# Fitting a helical minibinder to a bacterial DUF3768 protein

The site on this bacterial DUF3768 domain-containing protein poses a problem of mixed chemistry. Its strands display opposite charges near one another, while the surrounding loops and helices mingle acidic groups with aromatic rings and methionine. A binder must cover the greasy patches without leaving polar groups stranded.

Target sequence: MHDENATQMAALNGQARRSFDGCRVVITQGIQALGEASISSVLSAVRQFDAFTCDNDPFGEQDFGQITHDGHSIFWKFDYYDLDFTMHSPDPSDPSVTARILTVMLAEEY

Starting binder, 81 residues: MREAILKILQELEKKNRVVLLSFLSSIYRMFAREATEEQTERFYELWKKVINQEINVEELVDEMDEDLLELFFEFAKRLKR

Backbone model:
Amino acid sequence: MHDENATQMAALNGQARRSFDGCRVVITQGIQALGEASISSVLSAVRQFDAFTCDNDPFGEQDFGQITHDGHSIFWKFDYYDLDFTMHSPDPSDPSVTARILTVMLAEEY
Amino acid sequence: MREAILKILQELEKKNRVVLLSFLSSIYRMFAREATEEQTERFYELWKKVINQEINVEELVDEMDEDLLELFFEFAKRLKR
Repeated sequence: MHDENATQMAALNGQARRSFDGCRVVITQGIQALGEASISSVLSAVRQFDAFTCDNDPFGEQDFGQITHDGHSIFWKFDYYDLDFTMHSPDPSDPSVTARILTVMLAEEY
Repeated sequence: MREAILKILQELEKKNRVVLLSFLSSIYRMFAREATEEQTERFYELWKKVINQEINVEELVDEMDEDLLELFFEFAKRLKR
């Protein structure tokens, strides 16, 4: 179910994804193994991603996406923790209490 | 069912703990949307212990009641498809 909170989540996630500011970007071992040029291309594709649909983003939070790079299926995904990394964020729509993690990984790793 | 769930989680953990936690975060979101509040709270308390490294994936699976395991397994299958 979408609400005004989902719209705010999409704005926060989109801003963080496009800038890599306001989140911590984690690159998995599978992505690192692709090599520096591919990593750069993958991260650029993540920052430029705009292919959200009702089917792949049913809650409108823009927190997950799939891209293809050189035949590899790649996922990017946001997760939300409290600032101390002890539990899920108490309010993911509030950056002052949220540590936002953007993970870039091979789909096969997930 | 417990064994299948444990195998999924152990394979994720072998690859990367960050991936394991991201997978469990997705499971939590599915609980929050589709399970009762009581079931979601019970899963959330276990998930917090995994985040804090107070319990491991074997303990997580052992501590889930049958109703949580059925939901977890269904949600996990959807994520893996």

The structures here are predicted, and every change in binding is judged by computation rather than by experiment.

The binder lays helix 2 across the target's strands and rests helix 3 against the target loop around M87 and H88. Its helices 1 and 5 meet the target's final residue, Y110. Each step makes substitutions in the reference, the best binder up to that point, and is compared with it.

## Step 1: L21A and S22K

With L21A and S22K, the design ranks far worse than the start. In helix 2, L21 only grazes target Y81, but S22 hydrogen-bonds to target K77 and D79. The variant cannot be placed confidently on the target. A long, positive lysine may fit poorly beside K77, although the alanine could contribute too.

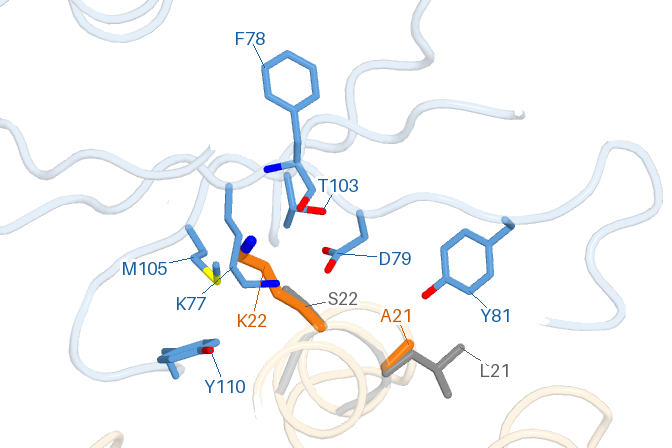
S22K and L21A near target K77, D79 and Y81, overlaid on the reference pose, with old side chains gray, new ones orange and target residues blue. Dashes in these pictures mark polar contacts in a single prediction; the text follows the consensus of the predictions, so the two can differ.

## Step 2: S25A and S26Y

The pair S25A and S26Y also ranks far worse. These helix 2 serines supply hydrogen bonds, S25 to target D79 and S26 to target K77 and Y110. Alanine lacks a hydroxyl and tyrosine carries its own on a bulky ring, so either could upset the fit. No reliable binding mode emerges, and the start remains the reference.

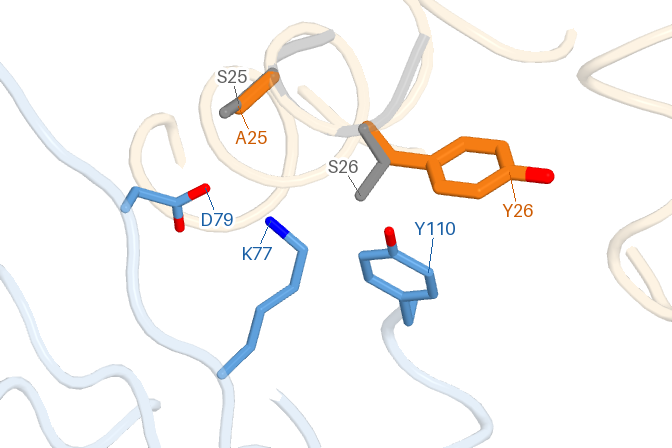
S25A and S26Y overlaid on the reference pose, beside target K77, D79 and Y110.

## Step 3: N16D and K48R

Combining N16D and K48R gives a design that ranks far better. In the loop after helix 1, N16 merely brushes target T28 and Q29, whereas D16 settles against T28 and hydrogen-bonds to the Q29 backbone. A carboxylate is well suited to accepting a bond from a backbone NH.

In helix 3, R48 lies against target M87 as lysine did. Binder K15 loses its bond to the backbone of target E108. The new loop contacts are a plausible source of the gain, but the credit cannot be divided. Both substitutions enter the reference.

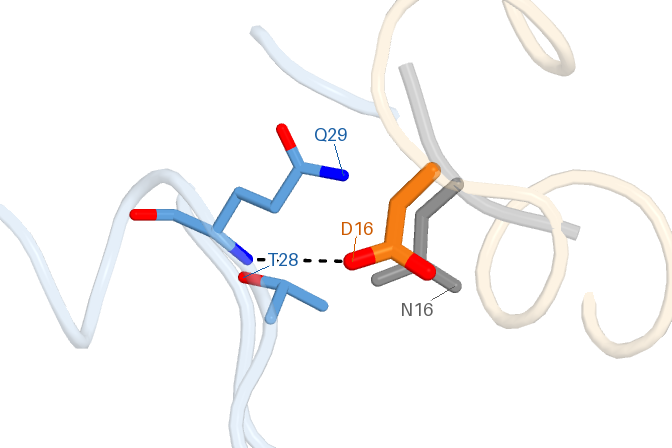
N16D beside target T28 and Q29.

## Step 4: D16N and I51T

Applied together, D16N and I51T rank far worse. Restoring asparagine gives up the bond to the backbone of target Q29. In helix 3, I51 nestles among target Y81, T86 and M87, which the smaller, more polar threonine only skims. Binder N52 also loses its bond to the T86 backbone, so two separate regions appear to loosen.

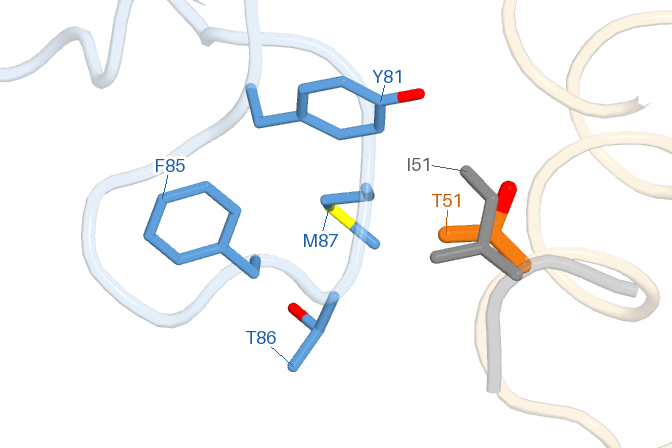
I51T among target Y81, F85, T86 and M87.

## Step 5: D16T

On its own, D16T ranks worse. Aspartate engages target T28 and Q29, but threonine finds no lasting partner. Nearby, binder V18 and V19 lose contact with target T103 and M105, respectively. This suggests that D16 helps seat the beginning of helix 2, and it stays in the reference.

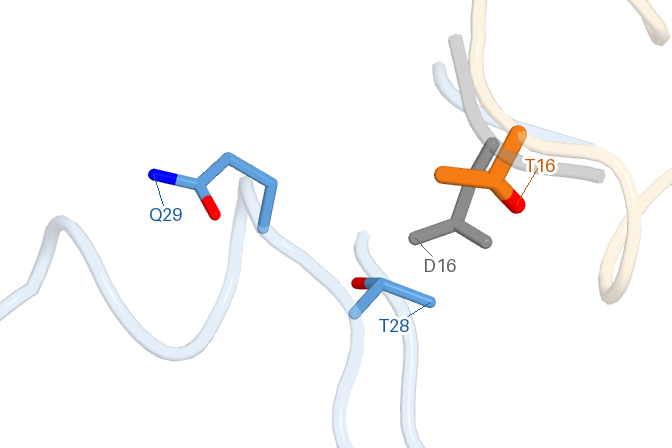
D16T next to target T28 and Q29.

## Step 6: S26D

S26D leaves the ranking about level. The aspartate keeps serine's hydrogen bond to target Y110 and turns the bond with target K77 into a salt bridge. It also brings negative charge close to target D79, against which binder S25 no longer rests. Attraction and repulsion may roughly cancel, and the reference keeps serine.

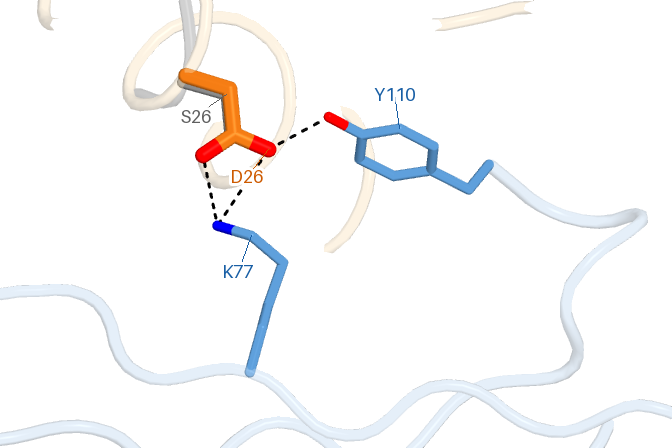
S26D with target K77 and Y110.

## Step 7: K15E and Y28F

The design carrying K15E and Y28F ranks far worse. In the reference, K15 of helix 1 leans on target E109, and Y28 of helix 2 on target H88. Glutamate could be repelled by the target's acidic end, while phenylalanine keeps the ring but drops the hydroxyl. The predicted complex is too uncertain to show which matters.

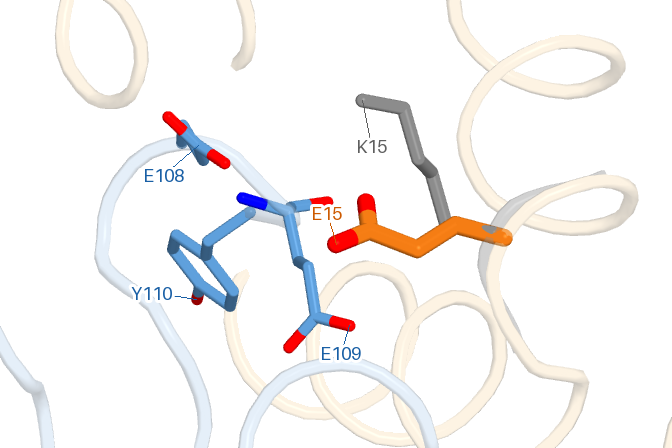
K15E overlaid on the reference pose, near target E108, E109 and Y110.

## Step 8: K15N

K15N ranks better. Like lysine, asparagine touches target E109, but it also hydrogen-bonds to that residue's backbone, and its own backbone bonds to target Q29. A short, neutral amide seems to suit this spot better than a flexible positive chain, despite the acids nearby. The reference now carries K15N, N16D and K48R.

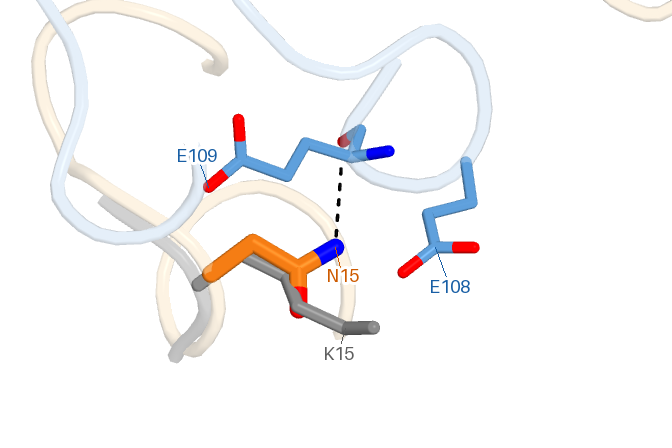
K15N beside target E108 and E109.

## Step 9: N15K and R33M

Pairing N15K with R33M ranks far worse, and the binder's placement becomes uncertain. In the reference, N15 bonds to target Q29 and E109, while R33 of helix 2 lies against target F59 and forms a salt bridge with target E61.

This variant differs from the step 3 design only by R33M, so lysine alone cannot explain the collapse. Methionine preserves a long side chain but has no charge, which points to the lost salt bridge.

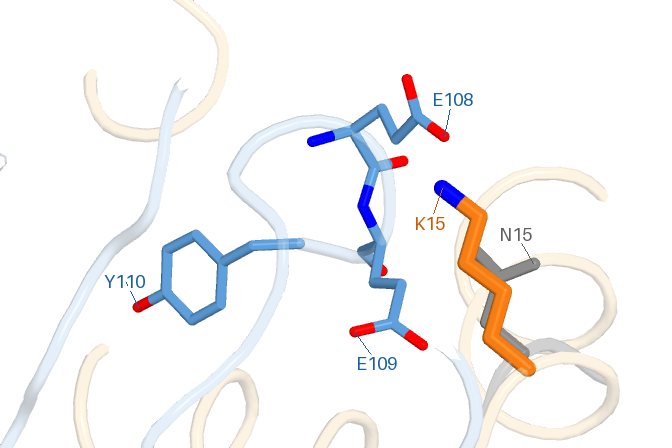
N15K overlaid on the reference pose, near target E108, E109 and Y110.

## Step 10: D16H and L21F

A far worse ranking follows D16H and L21F. Histidine still touches target T28 but lacks aspartate's bond to the Q29 backbone. Phenylalanine, like leucine, hardly reaches target Y81. Binder Y44 gains contact with target M87, but N15 lets go of target Q29, and V19 of target T28 and E109. The region around the binder's loop seems disturbed, though either substitution could be responsible.

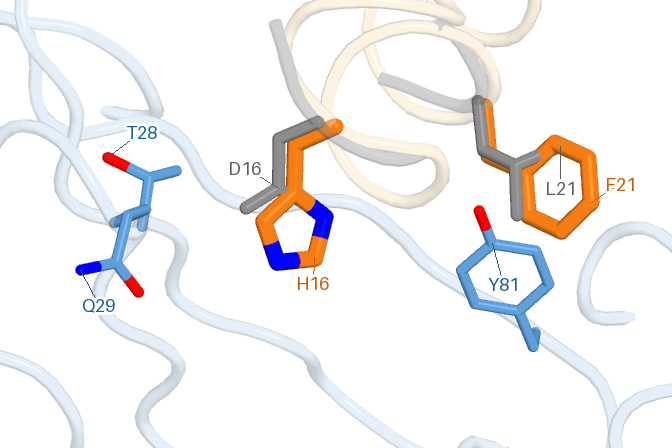
D16H and L21F with target T28, Q29 and Y81.

## Step 11: V18P

With V18P, the design ranks about the same. Valine touches target V26 and T103; proline keeps only V26, while binder D16 moves against target Q29. Proline is often tolerated in a helix's first turn, where its missing backbone NH costs little, and that may apply here. Valine is retained.

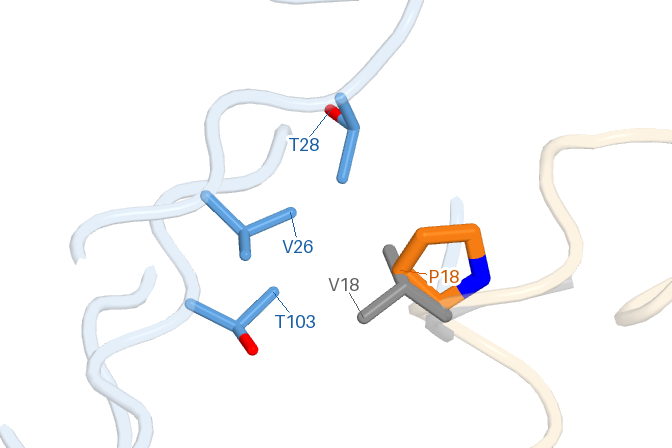
V18P near target V26, T28 and T103.

## Step 12: F23E and I51F

F23E with I51F ranks far worse. In helix 2, F23 rests its ring against target Y110, whereas glutamate offers a hydrogen bond instead. F51 keeps isoleucine's contacts with target Y81 and T86 but trades M87 for F85.

Binder R29 gains contact with target Y80 and H88, and binder M30 with target F59. However, N15, V19 and S26 lose their links to target Q29, T28 and Y110, respectively. The binder appears to shift, with the new contacts failing to repay the old.

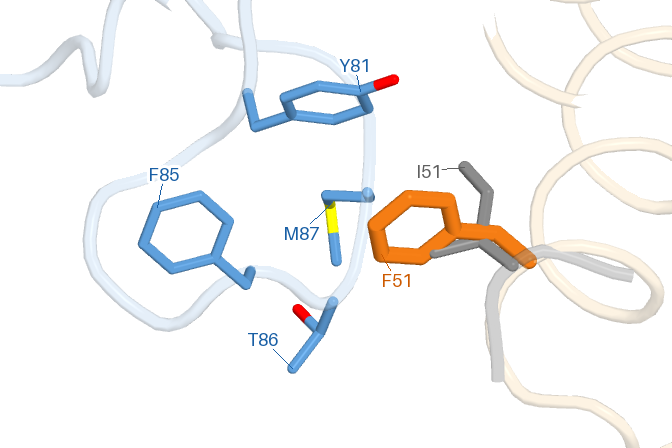
I51F among target Y81, F85, T86 and M87.

## Step 13: S22R

By itself, S22R ranks far worse. Serine hydrogen-bonds to target K77 and D79, and with arginine no convincing complex is predicted. Although arginine could in principle pair with D79, it probably needs too much room and brings positive charge toward K77. The lysine in step 1 fits the same reading.

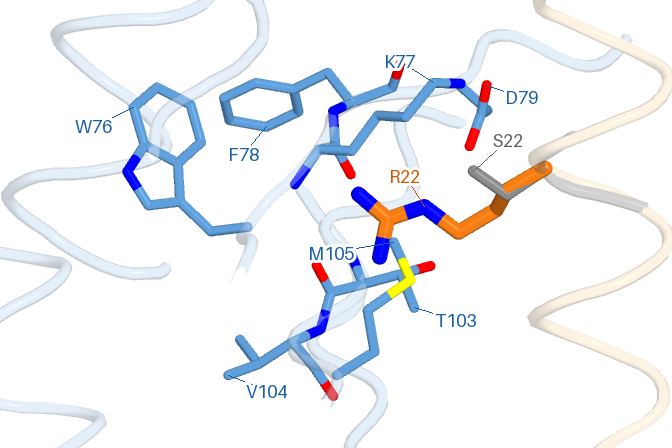
S22R overlaid on the reference pose, by target K77, D79, T103 and M105.

## Step 14: L12A and R48D

Introducing L12A and R48D makes the design rank far worse. L12 of helix 1 lies against target Y110, while alanine manages only a faint touch on target E109. D48 keeps arginine's contact with target M87 and adds hydrogen bonds to target H88, including its backbone.

Meanwhile, binder D16 and S26 lose their bonds to target Q29 and K77, and V19 leaves target T28. New hydrogen bonds at one edge apparently cannot offset a poorer fit elsewhere.

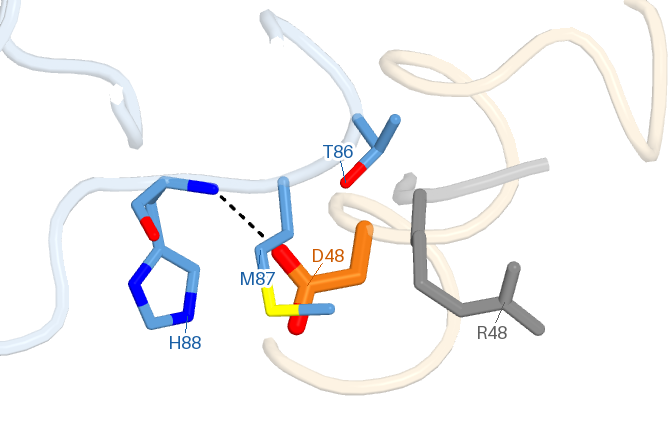
R48D beside target T86, M87 and H88.

## Step 15: Y28F and R33L

The combination of Y28F and R33L ranks far worse and yields no dependable pose. Y28 ordinarily meets target H88, and R33 meets target F59 and E61. Leucine cannot form the salt bridge, echoing step 9. Y28F is again accompanied by another substitution, so the value of its hydroxyl remains unclear.

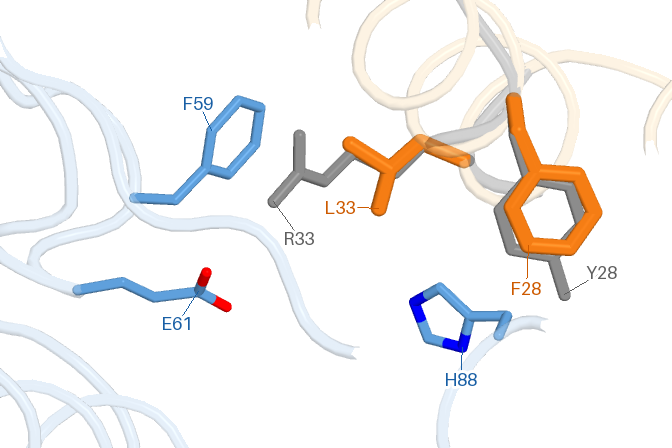
Y28F and R33L overlaid on the reference pose, near target F59, E61 and H88.

## Step 16: N15H and K80F

Together, N15H and K80F rank far worse, leaving the arrangement of the two proteins in doubt. In the reference, N15 bonds to target Q29 and E109, while K80 of helix 5 touches target Y110 and bonds to its backbone. Histidine may not reproduce asparagine's geometry, and a phenylalanine side chain cannot donate a hydrogen bond.

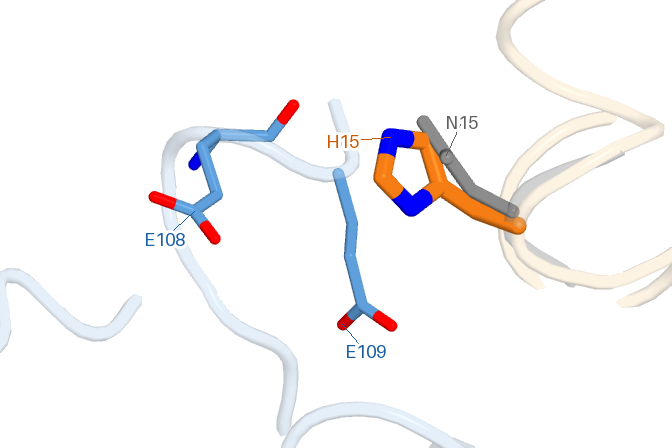
N15H overlaid on the reference pose, beside target E108 and E109.

## Step 17: R29F and I51L

The variant with R29F and I51L ranks far worse. R29 of helix 2 forms salt bridges with target E61 and D63, which phenylalanine cannot do. Leucine is a milder change to the isoleucine facing target Y81, T86 and M87. The lost charge is the likelier cause, but there is no trustworthy structure to check this against.

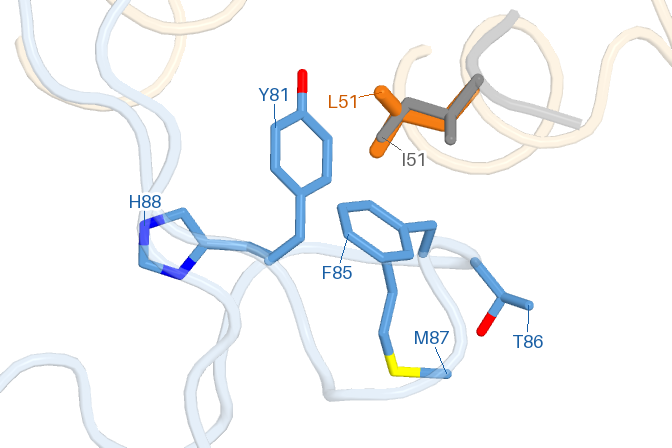
I51L overlaid on the reference pose, among target Y81, F85, T86, M87 and H88.

## Step 18: S26E and R33E

With S26E and R33E, the ranking is far worse and the binding mode unresolved. S26 bonds to target K77 and Y110; aspartate is tolerated there, but glutamate may be too long. Replacing R33 would meanwhile turn its attraction to target E61 into repulsion. The reference is unchanged.

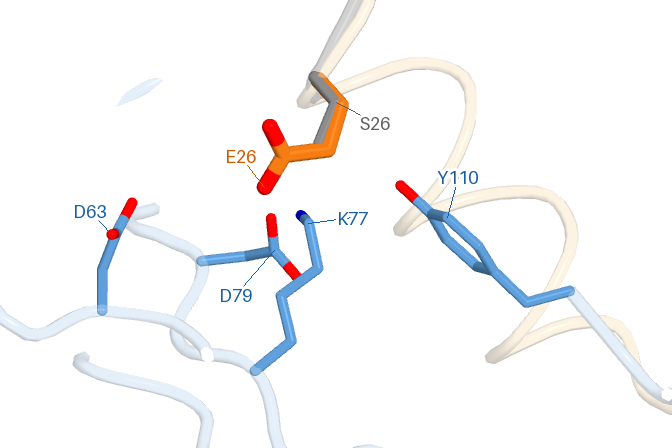
S26E overlaid on the reference pose, near target D63, K77, D79 and Y110.

## The resulting design

The best design is the one from step 8, carrying K15N, N16D and K48R. It ranks far better than the start and has a confidently predicted interface.

Final sequence: MREAILKILQELEKNDRVVLLSFLSSIYRMFAREATEEQTERFYELWRKVINQEINVEELVDEMDEDLLELFFEFAKRLKR

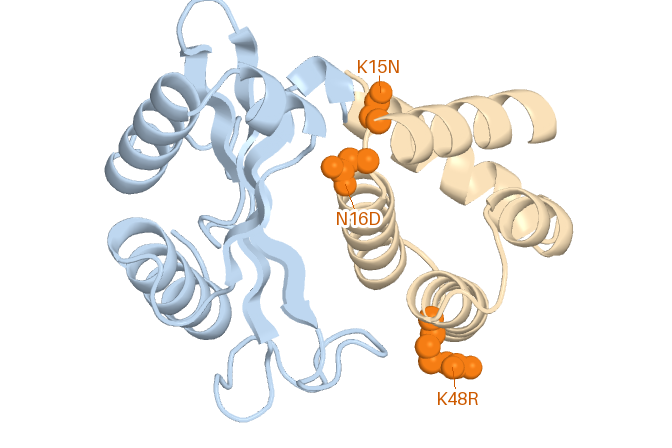
The final complex, with the target pale blue, the binder pale orange and the side chains that differ from the start as orange spheres.

## What this target wants

At the center, the predictions favor small polar side chains on binder helix 2, with S22, S25 and S26 serving target K77, D79 and Y110. Long positive residues at position 22 are best avoided, while position 26 accepts aspartate without gain.

At the end of binder helix 1, they favor asparagine at 15 and aspartate at 16, which reach the backbone of target E109 and Q29. Farther along helix 2, they favor keeping R29 and R33 opposite the target's acidic E61 and D63. Every variant lacking either arginine ranks far worse, although each carries a second substitution.

The modelled nonpolar contacts come largely from binder L12, V19 and F23 around target Y110, and from Y28, Y44, W47, R48 and I51 along the target's M87 and H88 loop. Binder N52 and K80 add bonds to the target's backbone. The evidence here comes from paired substitutions or from contacts alone, so it supports preserving these side chains without showing that each is essential. Overall, the predictions favor keeping this core and adding short polar contacts at its edge.